The target is a bacterial DUF302 domain-containing protein, and the binder is a nanobody. The site spans a helical face of the target and the strand that follows it. All structures and outcomes described here come from computation, and none has been measured at the bench.

Target sequence: MSYHFTVTLTCPFDEALEKATAALKAKGLGVLTTINVQNAMKEKLGEDINPYMILGACSPSHAFKAIQAEDKIGVMLPCNVLVQQKDDGKIEISIVDPVASMSAIHNDALGEVALEVQSLLKGVARDLEASA

Starting nanobody, numbered sequentially along the chain: QVQLVESGGGLVQPGGSLRLSCVDSRSIDNIIYDNWYRQAPGKERELVAALVNGRYPVYADSVKGRFTISRDNAKNTVYLQMRDLKPEDTAVYYCNLEQEGSWFDSPWGQGTQVTVSS

Computed backbone of the complex, before any changes:
């Protein structure tokens, strides 16, 4: 099945990036880190790609529950959100589905945490669609 | 060490206005969020407003249209302009900052009391 939820916006890339960052904060999933992949491809390989930003977002309370259930869960954290500009100029925001991403981990105790985080992330997608 | 100082609270009547200020004693660049939270007696601290990268505001539904967050970089100060205040806005208001690389490791100020008396 799909491992992400995707929302399309028509605003400029920088505005979409700020909207995604704000929508995550509103659901308690604050952005901790950013990776500018466009810059990295240019600098390391000399390759040009469209704007492509990875946001690492985290809810501390859910991260704590997840760590208690699976001490190595940090290899799957934080929740990644991708903001990318498509060739037609539209912006796609793709949000990880934690139920799908954690399905390879054979630990039933993670299921409840994954469902709670999935619900929050679906709320982020709904809020972003409403702001389009 | 970062020290945040909130001010501007007070006693107001319903429908009144206040402007809260939050002064950060350090000059900081990598801030992702400037936040205002509030805590009413017996309740959990809740996000009221955040300003993303000093530019893009987000508001709790309960204050949308009534409160405005802004930042003055020259004064290193974050503002919360509150209008049309209601008794349910009564709380201690706190600011904090979130920098890249912090797991909500944000310094808390002492807070400023806002009381809306009906």
């Amino acid at each position: 099945m799909s491992y992400h939820f995707t929302v399309t916006l028509t605003c400029p890339f920088d505005e979409a990036l700020e909207k995604a960052t704000a929508a995550l904060k509103a659901k308690g999933l604050g952005v901790l880190t950013t990776i500018n992949v466009q810059n990295a491809m240019k600098e390391k390989l000399g390759e040009d790609i469209n704007p492509y930003m990875i946001l690492g977002a985290c809810s501390p309370s859910h991260a704590f529950k997840a760590i208690q259930a699976e001490d190595k869960i940090g290899v799957m954290l934080p929740c990644n959100v991708l903001v990318q500009q498509k060739d037609d100029g539209k912006i796609e925001i793709s949000i990880v589905d934690p139920v799908a991403s954690m399905s390879a981990i054979h630990n039933d105790a993670l299921g409840e945490v994954a469902l709670e985080v999935q619900s929050l992330l679906k709320g982020v997608a709904r809020d972003l669609e409403a702001s389009a | 060490q970062v020290q945040l100082v909130e001010s501007g609270g007070g006693l107001v009547q319903p429908g009144g206005s206040l402007r809260l200020s939050c002064v950060d004693s350090r000059s900081i660049d990598n801030i992702i969020y400037d936040n205002w939270y509030r805590q009413a007696p017996g309740k959990e601290r809740e996000l009221v407003a955040a300003l993303v990268n000093g530019r893009y505001p987000v508001y709790a539904d309960s204050v949308k249209g009534r409160f405005t967050i802004s930042r003055d970089n020259a004064k290193n100060t974050v503002y919360l302009q509150m209008r049309d205040l209601k008794p349910e806005d009564t709380a201690v208001y706190y600011c904090n900052l979130e920098q890249e690389g912090s797991w909500f490791d944000s310094p808390w100020g002492q807070g400023t009391q806002v009381t809306v008396s009906s």

The target's helix presents L17, E18, K19, T21, A22, K25 and A26, and its strand runs from G30 to T34. The nanobody's CDR2 and nearby framework lie on the helix, CDR3 meets the strand, and CDR1 reaches both. Every swap is made in the nanobody, and each variant is compared with the parent, the best design so far.

The first variant combines I32M, Y56F and E98Q. In the parent, CDR1's I32 rests on target V31, CDR2's Y56 covers target E18, K19 and A22, and CDR3's E98 forms a salt bridge with target K25. The combination is predicted to be damaging, and no reliable pose emerges. Neutral glutamine cannot form that bridge, which may contribute.

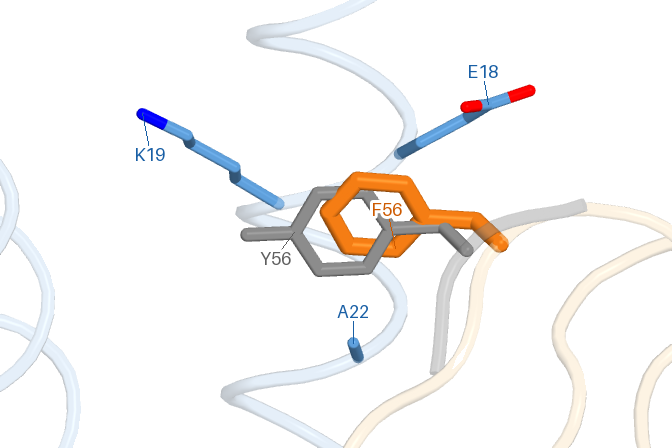
Y56F is shown with the old side chain in gray, the new one in orange, and target E18, K19 and A22 in blue. Each close-up shows one of several predicted models, with close polar atoms joined by dashes; the text goes by what most predictions agree on, which may be fewer bonds.

Next come Y33Q, S102Y and F104V. Y33, in CDR1, hydrogen-bonds to the backbone of target T21 and V31 and packs against both, as well as K25 and G30. In CDR3, S102 grazes target L32 and F104 has no steady partner. The result is a predicted loss, with the pose uncertain. Removing the well-connected tyrosine is the likeliest cause, though it is not tested alone here.

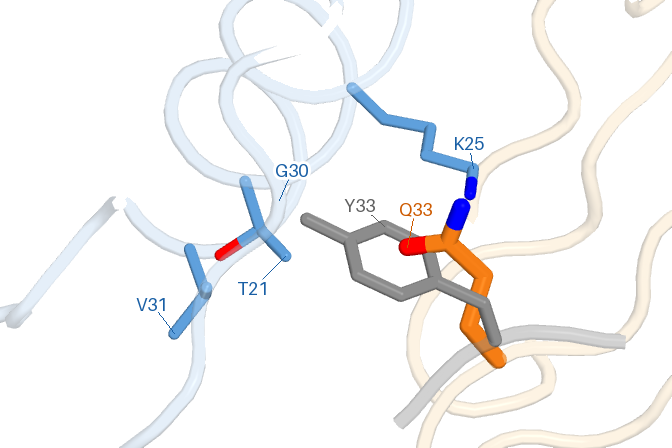
Y33Q is laid onto the parent's pose beside target T21, K25, G30 and V31.

V52R, paired with S102V, replaces a CDR2 valine that sits against target E18, T21 and A22. This is a poorer predicted binder that cannot be placed with confidence. Arginine may be too long to lie so close to the helix, despite the acidic residue nearby.

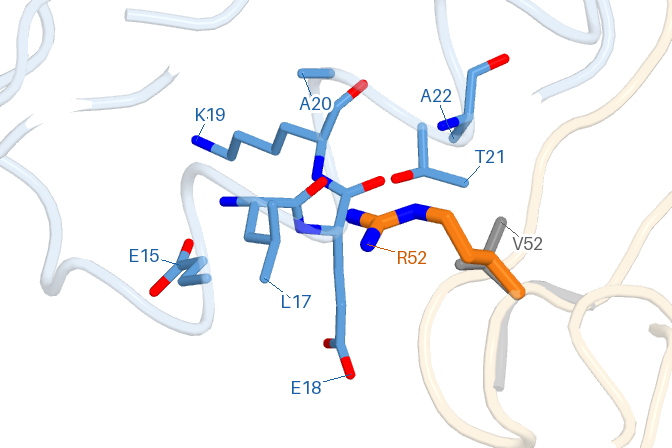
V52R is laid onto the parent's pose beside target E15 and L17 through A22.

Y33W with E98Q alters the tyrosine spanning helix and strand and the glutamate paired with target K25. The pair is predicted to be damaging and leaves the pose unresolved. Tryptophan keeps a ring but lacks the hydroxyl, and glutamine lacks the charge, so either could be responsible.

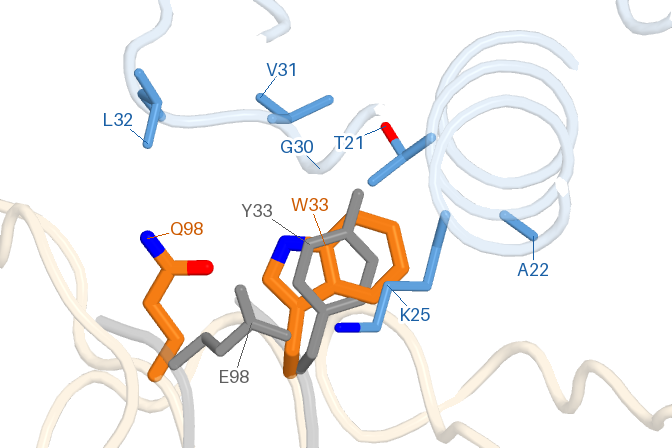
Y33W and E98Q are laid onto the parent's pose near target T21, K25 and V31.

I32F, R55N and F104L change the residue on target V31, a CDR2 arginine salt-bridged to target E18, and a phenylalanine without steady contact. They bring a predicted loss and no dependable pose. Forfeiting the charge pair is one plausible reason.

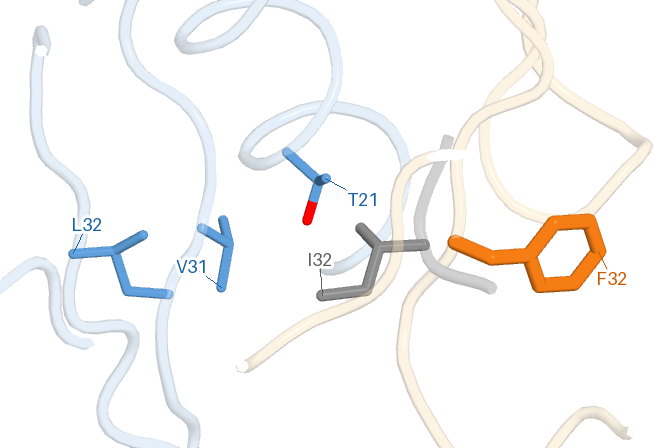
I32F is shown near target T21, V31 and L32.

N53Y, in CDR2, replaces an asparagine that only brushes target E18. The swap is predicted to be advantageous. The tyrosine packs against target T21 and hydrogen-bonds to it, apparently reaching surface that the shorter side chain leaves unused. This variant becomes the parent.

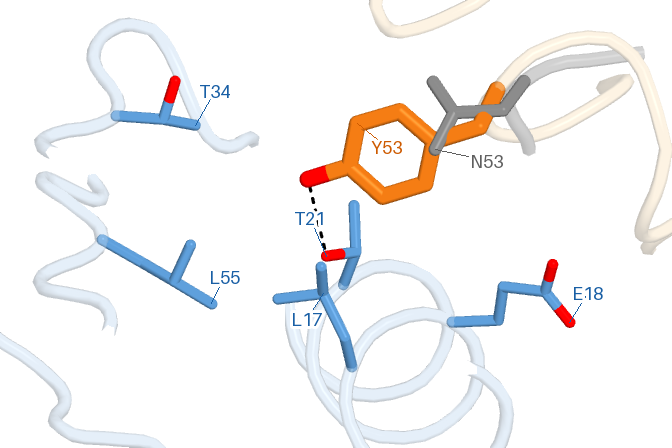
N53Y is shown among target L17, E18, T21, T34 and L55.

Y56L, Q99A and E100D follow. Y56 covers target E18, K19 and A22; in CDR3, Q99 skims target L32, while E100 rests on target T33 and hydrogen-bonds to T34. The variant is a better predicted binder. D100 now bonds to and packs on both threonines, L56 keeps target E18 and A22, and A99 remains marginal. Nanobody V58 picks up target A26, while nanobody I32 loses target L32. The shorter acid may fit the strand more closely, but its share cannot be separated. All three swaps are carried forward.

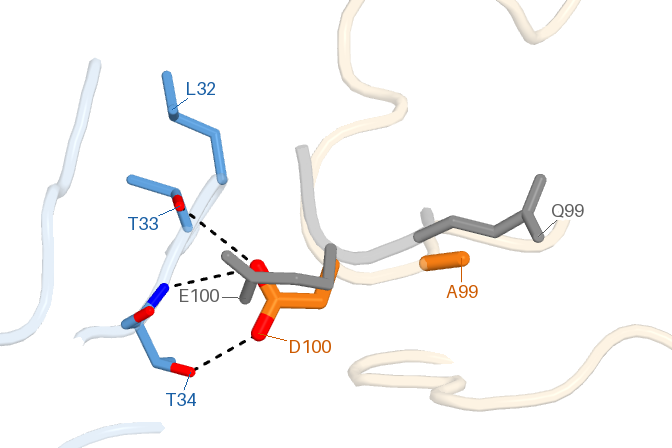
E100D and Q99A are shown against target L32, T33 and T34.

G101L adds a side chain to the CDR3 glycine whose backbone hydrogen-bonds to that of target L32. This is a predicted loss. The bond survives, so the contacts do not explain the result; the loop may need glycine's conformational freedom.

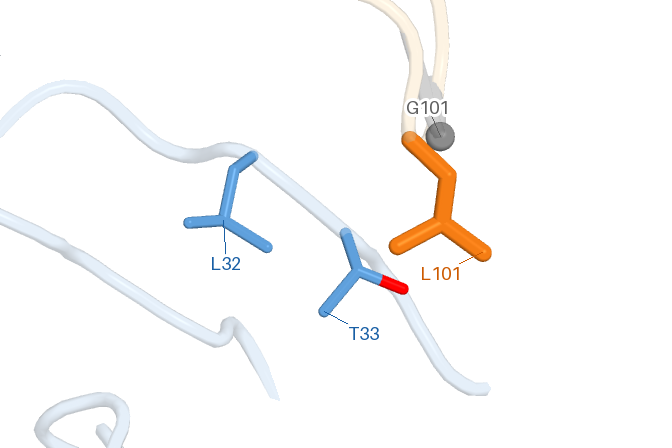
G101L is shown beside target L32 and T33.

R55A truncates the arginine that packs and pairs with target E18. It is predicted to be severely damaging. Alanine hardly reaches the glutamate, and nanobody V58 slips off target A26. As a lone swap, it suggests that the arginine's reach and charge help anchor CDR2 on the helix.

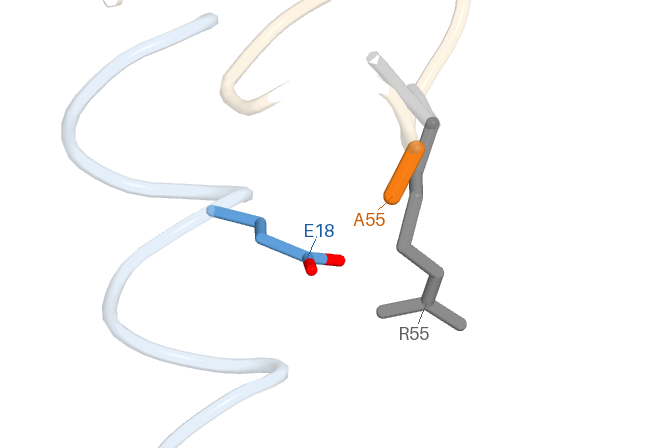
R55A is shown opposite target E18.

I32A and W103F shrink the isoleucine on target V31 and a CDR3 tryptophan lying on target L32, C58 and P60. The predicted loss is large, and no credible pose remains. Thinning two hydrophobic contacts at once may be too much.

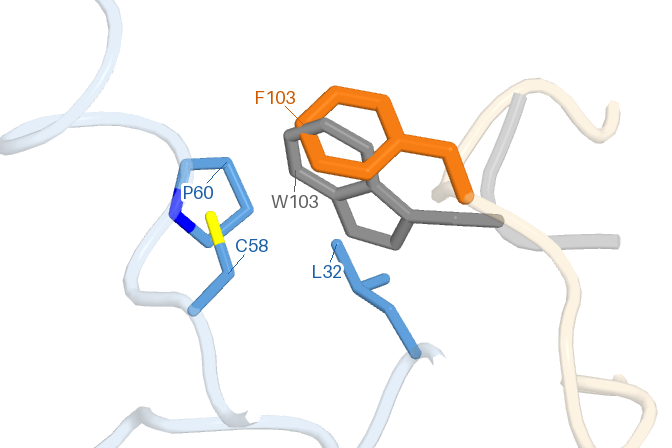
W103F is shown with target L32, C58 and P60.

Y33F and G101V alter two residues that hydrogen-bond to the target's backbone, at T21 and V31 and at L32 respectively. The variant is a much poorer predicted binder. F33 retains most of the packing but neither bond, and V101 has no steady contact. Both changes probably loosen the hold on the strand.

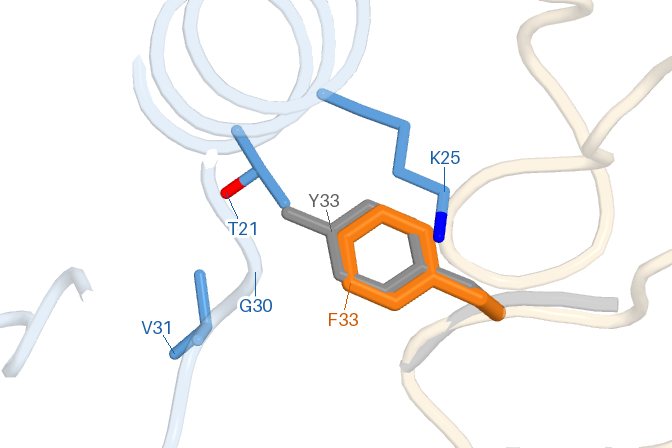
Y33F is shown against target T21, K25, G30 and V31.

Y33T, L56M and D100S replace the bridging tyrosine, the leucine on target E18 and A22, and the aspartate on target T33 and T34. Together they are predicted to be damaging. T33 of the nanobody scarcely meets the helix, and S100 keeps only a bond to target T34. M56 adds target K19, which seems too little to compensate.

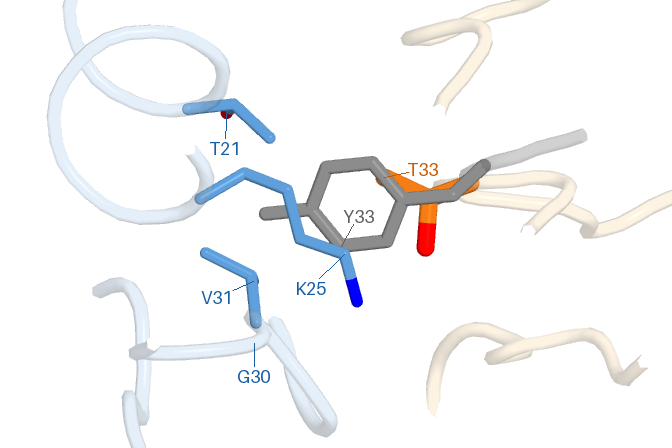
Y33T is shown near target T21, K25, G30 and V31.

Y33G removes the side chain that ties target T21 and K25 to G30 and V31, and changes nothing else. A large predicted loss follows, with no trustworthy pose. The tyrosine thus appears central to seating the nanobody, although glycine may also loosen CDR1.

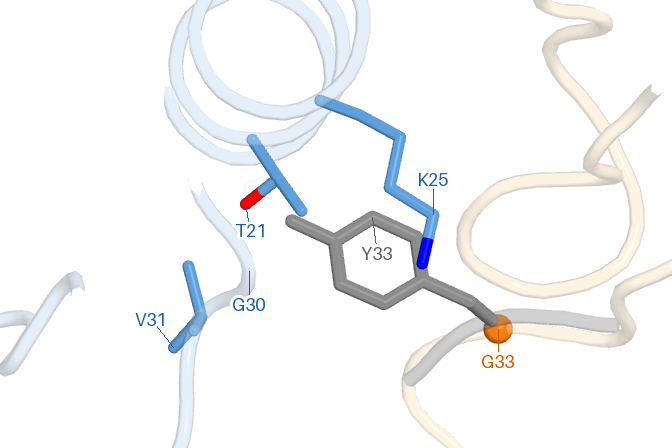
Y33G is shown with target T21, K25, G30 and V31.

Y33E puts an acid in place of that tyrosine, while W103F replaces the tryptophan on target L32, C58 and P60. This is a poorer predicted binder. E33 bonds to the backbone of target V31 and forms a salt bridge with target K25, but nanobody E98 loses its own, and F103 gives up target C58. The new charge pair seems merely to displace the old one, at the cost of the ring's packing.

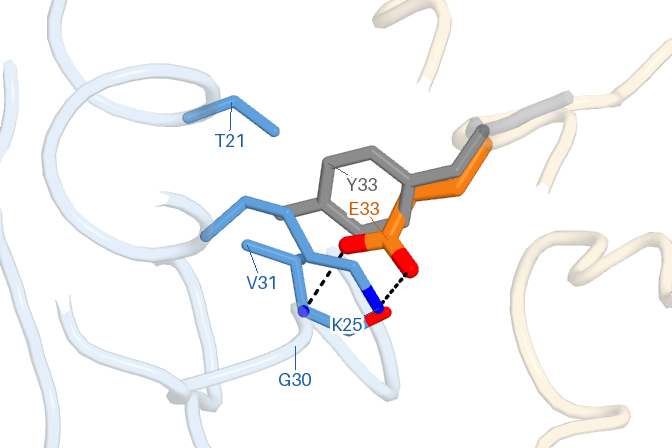
Y33E is shown facing target T21, K25, G30 and V31.

Y53L and L56S change the tyrosine on target E18 and T21 and the leucine on target E18 and A22. They are predicted to be strongly damaging. L53 touches only the glutamate, and S56 trades its packing for a hydrogen bond to it. Uncovering target T21 and A22 probably costs more than that exposed bond returns.

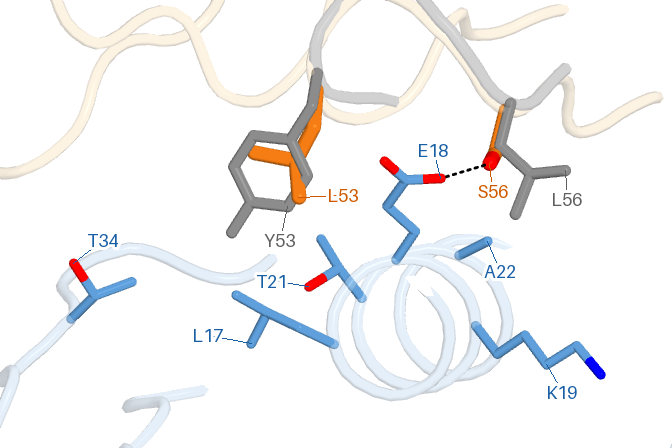
Y53L and L56S are shown near target E18, T21 and A22.

V58G, E98D and W103M alter the CDR2 valine on target A22 and A26, the partner of target K25, and the tryptophan on target L32, C58 and P60. The outcome is a predicted loss. D98 preserves the salt bridge, but G58 loses steady contact and M103 keeps only target L32, so reduced packing is the likelier cause.

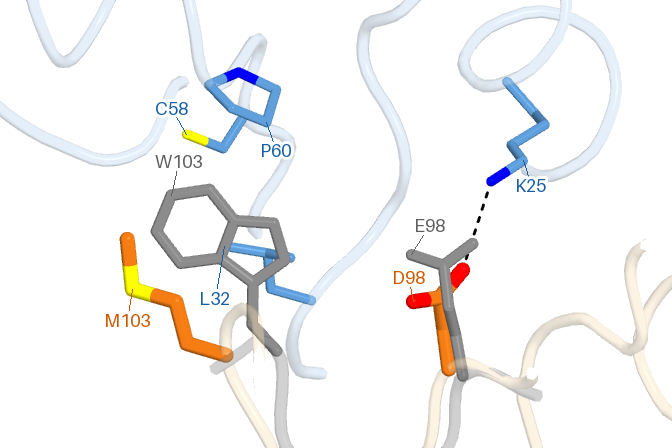
W103M and E98D are shown with target K25, L32, C58 and P60.

Y33F, V52I and R55K are conservative swaps of the backbone-bonding tyrosine, the valine on target T21 and A22, and the arginine on target E18. The set is predicted to be damaging. F33 packs without hydrogen bonds, and K55 makes no salt bridge. Nanobody Y53 gains target L17, but I52, L56 and V58 all leave target A22, and framework Y37 loses its bond to target K25. The bulkier isoleucine may lift CDR2 off the helix.

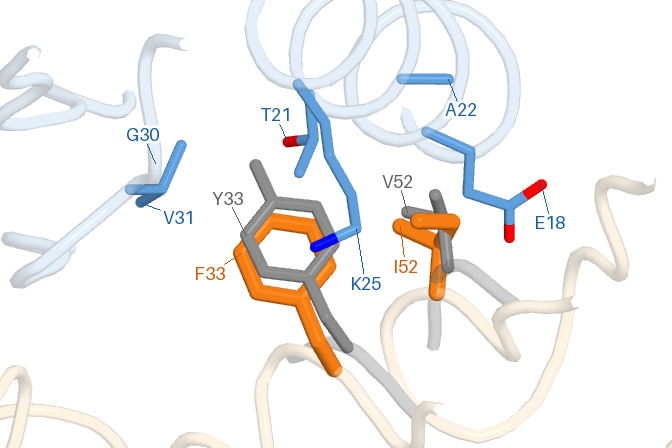
Y33F and V52I are shown near target T21, A22, K25 and V31.

V52A and W103Y reduce the valine on target T21 and A22 and the tryptophan on target L32, C58 and P60. This is a predicted gain, and both swaps are kept. A52 retains both helix contacts and nanobody Y53 extends to target L17, while Y103 only grazes target L32. Alanine may let CDR2 settle closer, though neither swap is isolated. The tryptophan's broad contact appears dispensable in this setting.

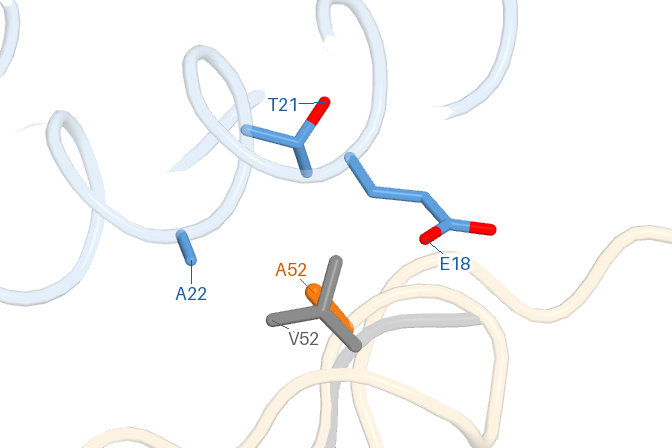
V52A is shown against target E18, T21 and A22.

This last variant is the best overall. It carries V52A, N53Y, Y56L, Q99A, E100D and W103Y, has a confidently modelled interface, and is a far better predicted binder than the starting nanobody.

Final sequence: QVQLVESGGGLVQPGGSLRLSCVDSRSIDNIIYDNWYRQAPGKERELVAALAYGRLPVYADSVKGRFTISRDNAKNTVYLQMRDLKPEDTAVYYCNLEADGSYFDSPWGQGTQVTVSS

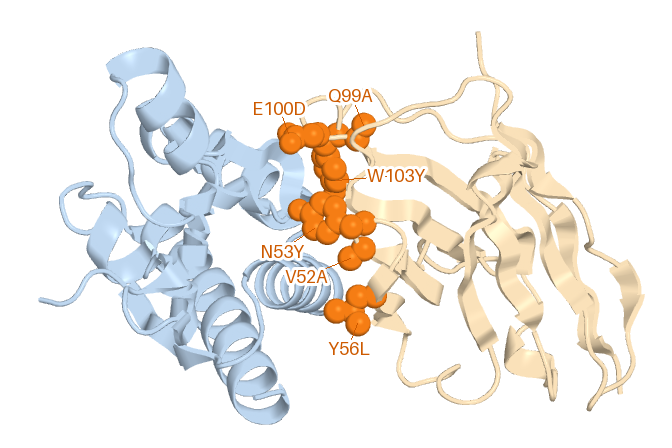
The final complex is shown with the target in pale blue, the nanobody in pale orange, and side chains that differ from the start as orange spheres.

The predictions favor a binder that holds helix and strand together. The clearest evidence, from single swaps, supports tyrosine at nanobody position 33 to bond to the target backbone at T21 and V31, tyrosine at 53 on target T21, arginine at 55 opposite target E18, and glycine at 101 against target L32. Combined swaps point to a small residue at 52, hydrophobic side chains at 56 and 58 over target A22 and A26, an acid at 98 for target K25, and aspartate at 100 for target T33 and T34. Nanobody I32 on target V31 and framework L47 and A50 on target K25 complete the interface. The predictions argue against bulk at 52 or 101, against replacing Y33 or R55 even with close relatives, and against trading packing on the helix for an isolated polar contact.